Designing a nanobody against a Helicobacter FeoA-like protein

The starting design is this nanobody: EVQLVESGGGLVQAGGSLRLSCAASGFTSSIDEMTWYRQAPGKEREWVAAIYRDGTIDYADSVKGRFTISRDNSKNTVYLQMNSLKPEDTAVYYCNVIISLGRGIGLAYWGQGTQVTVSS

Its target is the ferrous iron transporter FeoA-like domain-containing protein of Helicobacter: MKLDTCEYNRSYKVTAINLEDIVAKERLASLGIVIGALITSLQTSAKKATISVQVHQTIIALRSEEARQIEVEPM

Modelled complex:
């Protein structure tokens, strides 16, 4: 499933990162978003379509466009 | 150290007004987005109002016309003026700040929240 469709306050494992932008992929990796990572989906900004996820102690905000390119599975 | 402090909550009768403040400190770069969320007991946290770096402002439908978000750039402070309050506005109100890292990626910070209770 895509990261932008995840349920509030539920944990997921990253299965694919399909972003074409290499710099964005590297930035996600430096923040801990890599294949196999465990993330917790948090609330979204409904009007600006921003999705927040927690990785360890860091909360990362993603635009929905970028979140759609990250695949996850429920834990 | 990044710090967000909400204030201005309290108990008010229906029809009344409150003004919330969120003071941001410890940021080394410009804040990209400041947003108010709220969470009532037993419910999911919901988005209320946002103000962006470019001055764009947006509101949830349930608060349009009653709530006004504003920002004091000189103090890195965002305000939420809440008028015509209803019992269903009762919640803990949270300040959220996003720092953009570019390319649709940012870091999010949250305050501890301030309680707003609207009695009927």
């Amino acid at each position: 499933m895509k990261l932008d469709t995840c349920e509030y306050n539920r944990s997921y494992k990253v299965t694919a990162i399909n972003l074409e932008d290499i710099v964005a992929k590297e930035r996600l990796a430096s923040l801990g978003i890599v294949i196999g990572a465990l993330i917790t989906s948090l609330q979204t900004s409904a009007k600006k379509a921003t999705i927040s996820v927690q990785v360890h102690q860091t909360i990362i905000a993603l635009r929905s466009e970028e979140a759609r390119q990250i695949e996850v599975e429920p834990m | 150290e990044v710090q967000l402090v909400e204030s201005g909550g309290g108990l008010v009768q229906a029809g009344g007004s409150l003004r919330l403040s969120c003071a941001a400190s410890g940021f080394t770069s410009s804040i990209d987005e400041m947003t108010w969320y709220r969470q009532a007991p037993g419910k999911e946290r919901e988005w209320v109002a946002a103000i962006y770096r470019d001055g764009t402002i947006d509101y949830a439908d349930s608060v349009k016309g009653r709530f006004t978000i504003s920002r004091d750039n000189s103090k890195n402070t965002v305000y939420l003026q809440m008028n015509s309050l209803k019992p269903e506005d009762t919640a803990v109100y949270y300040c959220n700040v996003i720092i953009s890292l570019g390319r649709g990626i940012g870091l999010a910070y949250w305050g501890q929240g301030t309680q707003v209770t609207v009695s009927s």

All structures and outcomes here are predictions, untested by experiment. Numbering is sequential along each chain, with no antibody scheme, and residues are the binder's unless marked as the target's.

The nanobody lays its CDR3 loop along a target strand, where G104, G106 and A108 form backbone hydrogen bonds with target R63, A61 and I59. I105 nestles between this strand and a helix, R103 reaches target D21, and framework residues Y37 and W110 rest on target Q43. Each trial is compared with the baseline, the best design so far.

1. We substitute E to Q at position 33, in CDR1, and R to I at position 103. E33 grazes target S45 and T50, while R103 forms a salt bridge with target D21 and lies against V23 and A24. Is binding enhanced? Result: No, it is predicted to be greatly diminished. No reliable pose emerges, so contacts cannot tell us why.

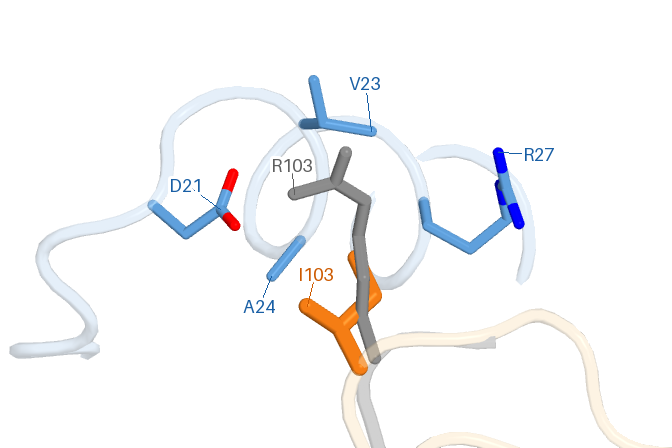
R to I at position 103, with the old side chain gray, the new one orange, and target D21, V23, A24 and R27 blue. Dashes in these pictures mark polar contacts in a single prediction; the text follows the consensus of the predictions, so the two can differ.

2. Now R to I at position 103 comes with I to T at position 105. R103 pairs with target D21, and I105 sits among target A24, R27, L28 and L62. How does this variant compare? Result: It is predicted to bind far more weakly, and cannot be placed with confidence. Threonine may be too small and polar for that hydrophobic patch, though I103 is also suspect.

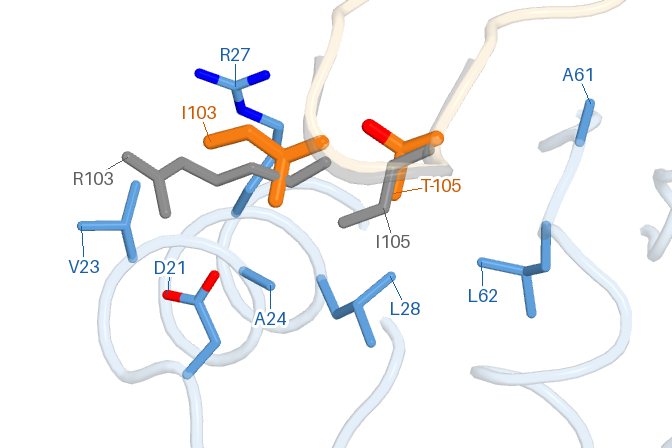
I to T at position 105 and R to I at position 103, near target D21, A24, L28 and L62.

3. T56, in CDR2, has no lasting target contact, while A108 lies against target I59. Which way does binding move with T to S at position 56 and A to E at position 108? Result: Upward, in the prediction, and this becomes the baseline. E108 keeps the backbone bond and adds a hydrogen bond to target S52, though Y37 leaves target Q43. The likely benefit is a carboxylate reaching a hydroxyl that alanine cannot engage.

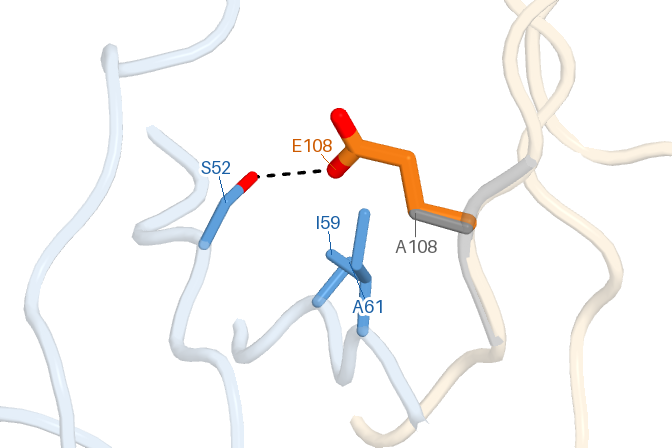
A to E at position 108, beside target S52, I59 and A61.

4. Take S to F at position 29, in CDR1, and E to A at position 108. S29 has no steady partner, and E108 bonds to target S52. Is binding enhanced? Result: No, predicted binding is diminished. F29 finds no partner either, and A108 loses the bond to target S52, which suggests that the glutamate matters.

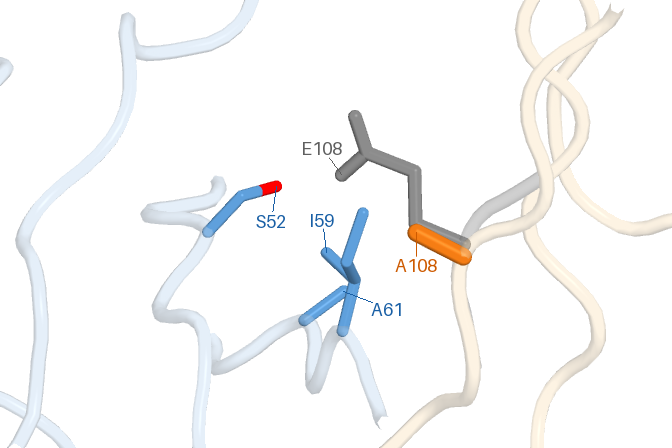
E to A at position 108, beside target S52, I59 and A61.

5. Consider Y to F at position 52, in CDR2, and G to T at position 102. Y52 touches target K47 and K48 and hydrogen-bonds to the former's backbone, while G102 brushes target R27. How does this variant bind? Result: About as the baseline does, by prediction, so it is not kept. T102 settles against target R27, and L101 against target R27 and L31. However, F52 disengages, and L101's backbone bond and R103's salt bridge disappear. Gains and losses may cancel.

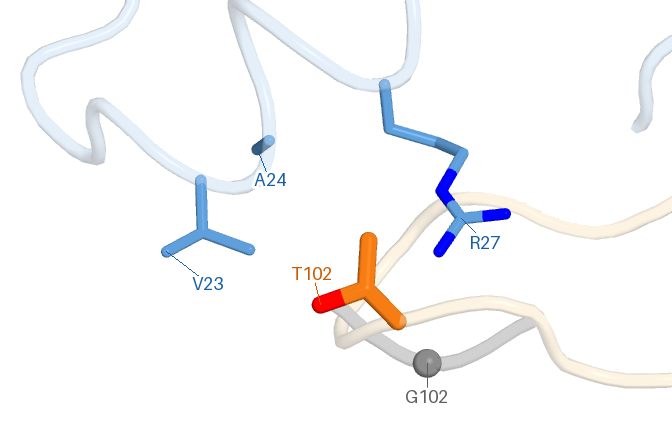
G to T at position 102, near target V23, A24 and R27.

6. Y52 still holds target K47 and K48, and E108 holds target S52. Where does binding go with Y to I at position 52 and E to A at position 108? Result: Downward, as modelled. I52 makes no steady contact, and the bond to target S52 is gone. Another setback with A108 strengthens the case for glutamate, although losing the tyrosine may contribute.

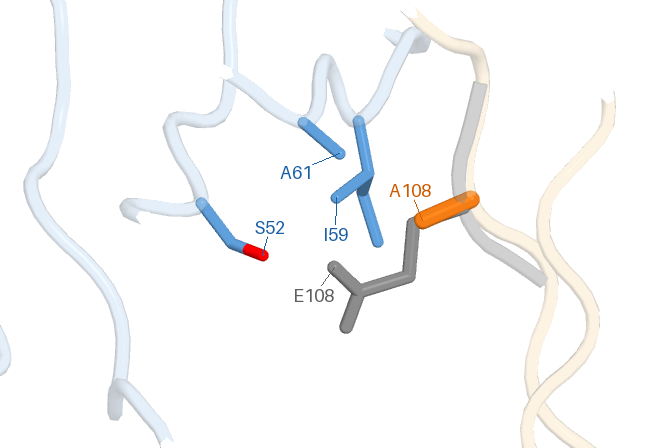
E to A at position 108, with target S52, I59 and A61.

7. We substitute L to E at position 101 and I to Q at position 105. L101 bonds through its backbone to target R27, and I105 covers the patch around target L28 and L62. Is binding enhanced? Result: No, it is predicted to fall sharply. E101 only skims target R27. Q105 bonds to the backbone of target A24 but leaves L62, and that polar bond probably cannot repay the lost hydrophobic packing.

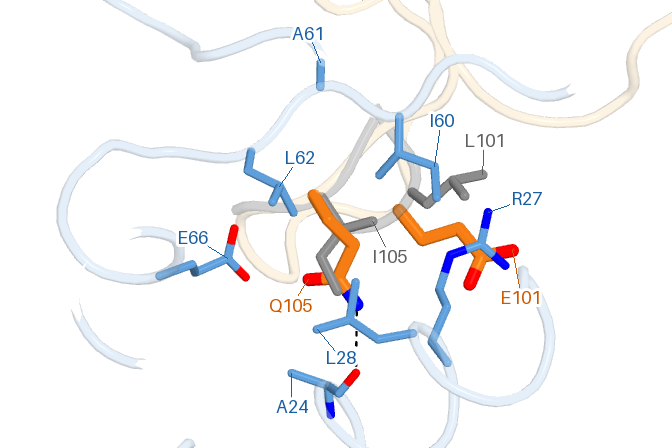
I to Q at position 105 and L to E at position 101, near target A24, R27, L28 and L62.

8. G106 pairs with the backbone of target A61, and L107 lightly meets target L31, T58 and I59. How does a variant with G to F at position 106 and L to F at position 107 compare? Result: Its predicted binding is far weaker, with no dependable pose. Adjacent rings might crowd the strand pairing, but there are no contacts to confirm this.

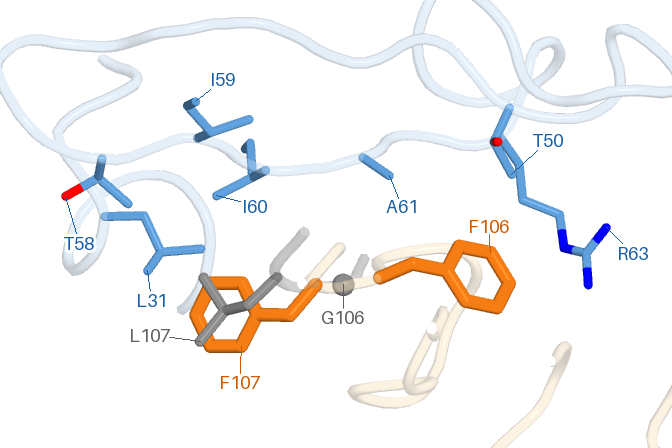
G to F at position 106 and L to F at position 107, near target L31, I59 and A61.

9. L101 offers target R27 a backbone bond, and G102 hardly reaches that residue. Which way does binding move with L to Q at position 101 and G to W at position 102? Result: Predicted binding moves upward, giving a new baseline. Q101 retains the bond, while W102 spreads over target V23, A24 and R27 and hydrogen-bonds to target D21. L107 gains contact with target L31, and R103 gives up its salt bridge, ending near target R63. The indole plausibly drives the gain, offering the helix a broad face and the nearby aspartate an NH donor.

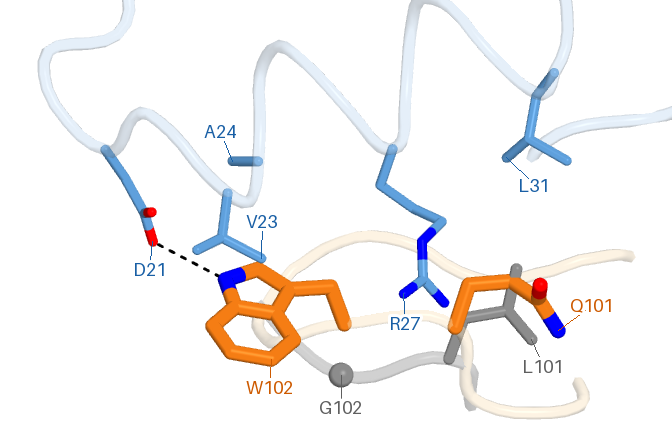
G to W at position 102 and L to Q at position 101, near target D21, V23, A24 and R27.

10. Take I to V at position 98 and Q to R at position 101. I98 rests on target A61, and Q101 bonds to target R27. Is binding enhanced? Result: No, computed binding is greatly diminished. V98 keeps its contact, but R101 lies against target R63, and W102 loses target D21 and A24. Repulsion between the arginines may unsettle the loop.

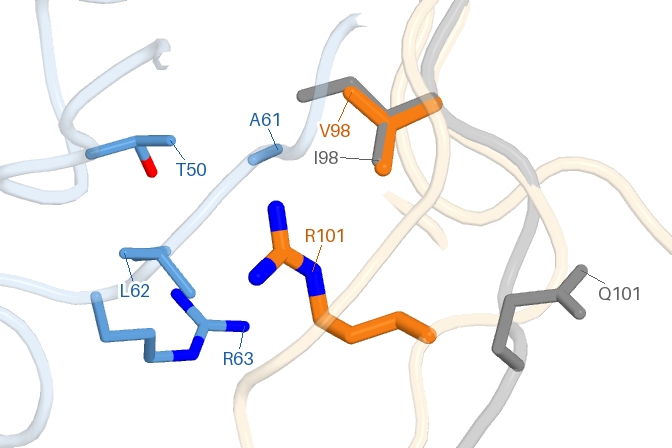
Q to R at position 101 and I to V at position 98, near target A61 and R63, with the old binder laid onto the new pose.

11. Next come Q to L at position 101 and W to D at position 102. Q101 bonds to target R27, and W102 covers the target helix. How does this variant bind? Result: More weakly than the baseline, as modelled. L101 touches target R27, D102 forms a salt bridge with it, and R103 regains target D21. These exposed charge pairs seem worth less than the tryptophan's coverage.

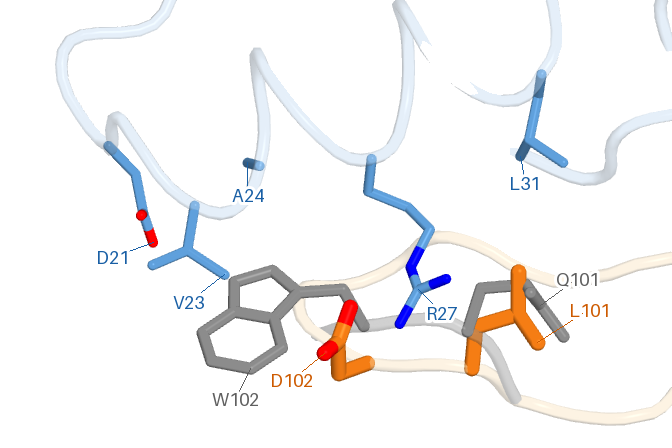
W to D at position 102 and Q to L at position 101, near target D21, V23, A24 and R27.

12. R103 sits near the like charge of target R63, and I105 contacts target A24, L28 and L62. Where does binding go with R to I at position 103 and I to L at position 105? Result: Downward, by prediction. The charge conflict is gone, but L105 meets target R27 and L28 while losing A24 and L62. Shape may matter here as well as hydrophobicity, although I103 could share the blame.

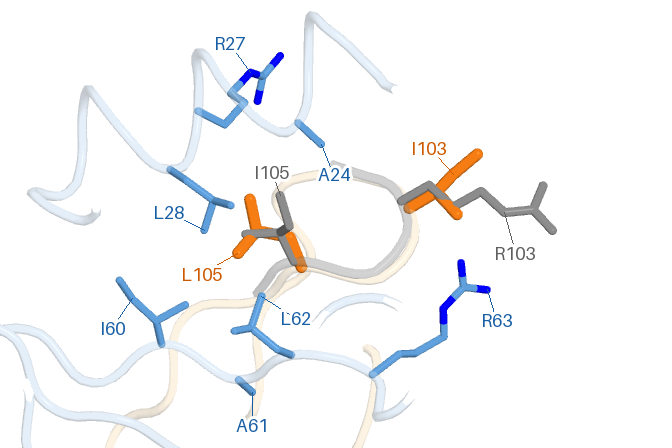
I to L at position 105 and R to I at position 103, near target A24, L28, L62 and R63.

13. Consider I to L at position 98 and W to V at position 102. I98 leans on target A61, and W102 spans target D21, V23, A24 and R27. Is binding enhanced? Result: No, it is predicted to diminish. L98 makes only glancing contacts, V102 retains just target R27, and G104 loses its backbone bond. Valine is probably too small to stand in for the indole.

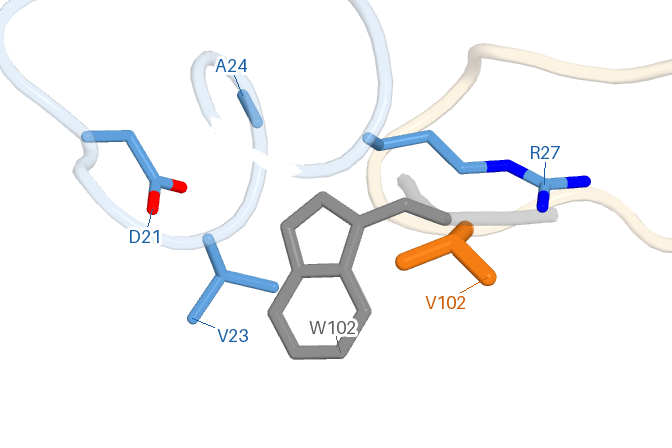
W to V at position 102, beside target D21, V23, A24 and R27.

14. I105 sits against target A24, L28 and L62, and E108 engages target S52 and I59. How does a variant with I to V at position 105 and E to T at position 108 compare? Result: It is expected to bind far more weakly, and its pose is uncertain. Shortening both side chains may loosen the loop's hold along the strand, but their effects cannot be separated.

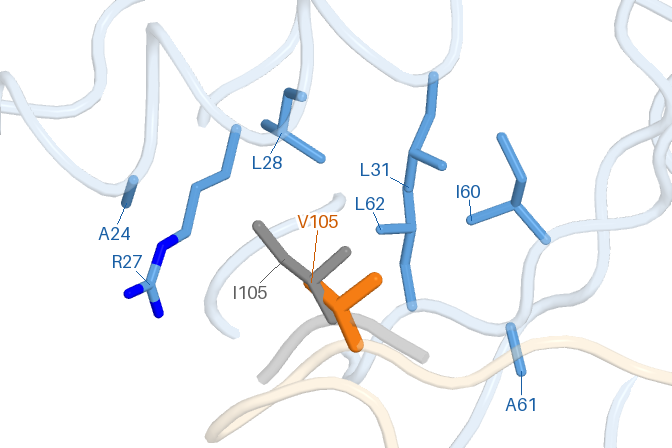
I to V at position 105, among target A24, L28 and L62.

15. G104 pairs with the backbone of target R63, next to I105 on target A24, L28 and L62. Which way does binding move with G to E at position 104 and I to L at position 105? Result: Steeply downward, in the prediction. E104 touches target R63 without the backbone bond, and W102 loses its bond to target D21. L105 contacts target R27, L28, L31, I60 and L62, yet that packing apparently cannot make up for disturbed loop geometry.

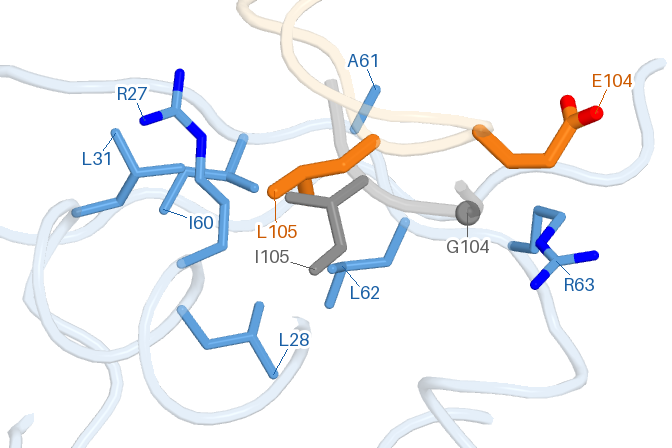
I to L at position 105 and G to E at position 104, near target L28, L31, L62 and R63.

16. We substitute I to L at position 98 and G to D at position 106. Both old residues meet target A61, I98 by packing and G106 through its backbone. Is binding enhanced? Result: No, predicted binding is essentially unaltered, and the baseline stays. Both contacts survive, suggesting that backbone pairing at position 106 does not strictly need glycine.

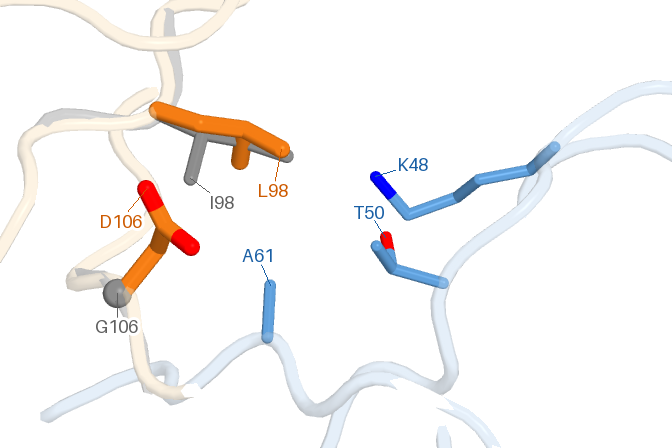
G to D at position 106 and I to L at position 98, near target K48, T50 and A61.

17. Take I to W at position 105 and E to G at position 108. I105 touches target A24, L28 and L62, and E108 engages target S52 and I59. How does this variant bind? Result: More weakly than the baseline, as computed. W105 keeps those neighbours, adds target R27 and hydrogen-bonds to target E66, while G108 retains only its backbone bond. The pose shifts, separating I98 from target A61 and breaking W102's bond to target D21. The ring's bulk, the missing glutamate or both may be responsible.

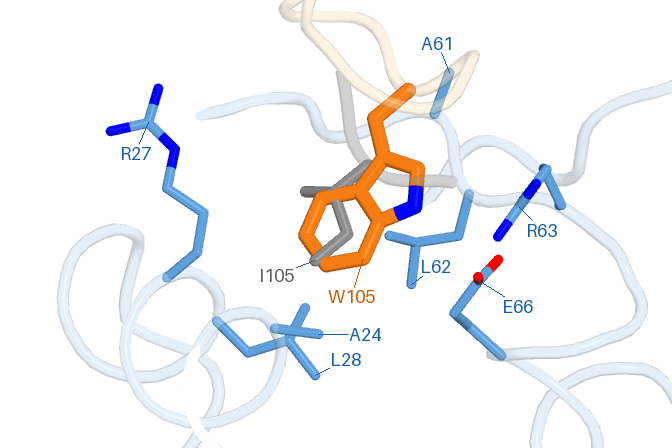
I to W at position 105, among target A24, R27, L28, L62 and E66.

The best design overall is that of trial 9: EVQLVESGGGLVQAGGSLRLSCAASGFTSSIDEMTWYRQAPGKEREWVAAIYRDGSIDYADSVKGRFTISRDNSKNTVYLQMNSLKPEDTAVYYCNVIISQWRGIGLEYWGQGTQVTVSS

It carries T to S at position 56, L to Q at position 101, G to W at position 102 and A to E at position 108. It is predicted to bind far better than the starting design, with a confidently modelled interface.

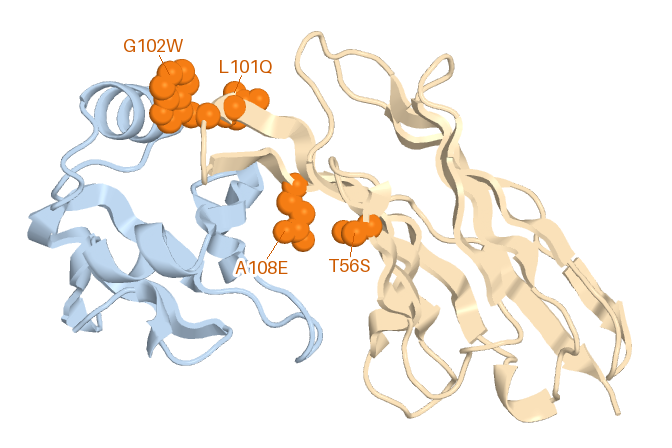
The final complex, with the target pale blue, the binder pale orange and side chains that differ from the start as orange spheres.

What, then, does this target want? The predictions favor a CDR3 whose backbone pairs with the target strand at positions 104, 106 and 108, supported by an aliphatic residue at 98 against target A61. They favor a broad aromatic donor, tryptophan, at 102 for the target helix and D21, glycine at 104, isoleucine at 105 against target A24, L28 and L62, and glutamate at 108 to reach target S52. Because substitutions come in pairs, each preference is an inference.

The predictions disfavor designs with arginine at 101, smaller residues at 102 or 108, isoleucine at 103, or rings at both 106 and 107. Every variant that replaces I105 also fares worse. Above all, they argue against trading backbone pairing or well-fitted hydrophobic packing for an exposed salt bridge.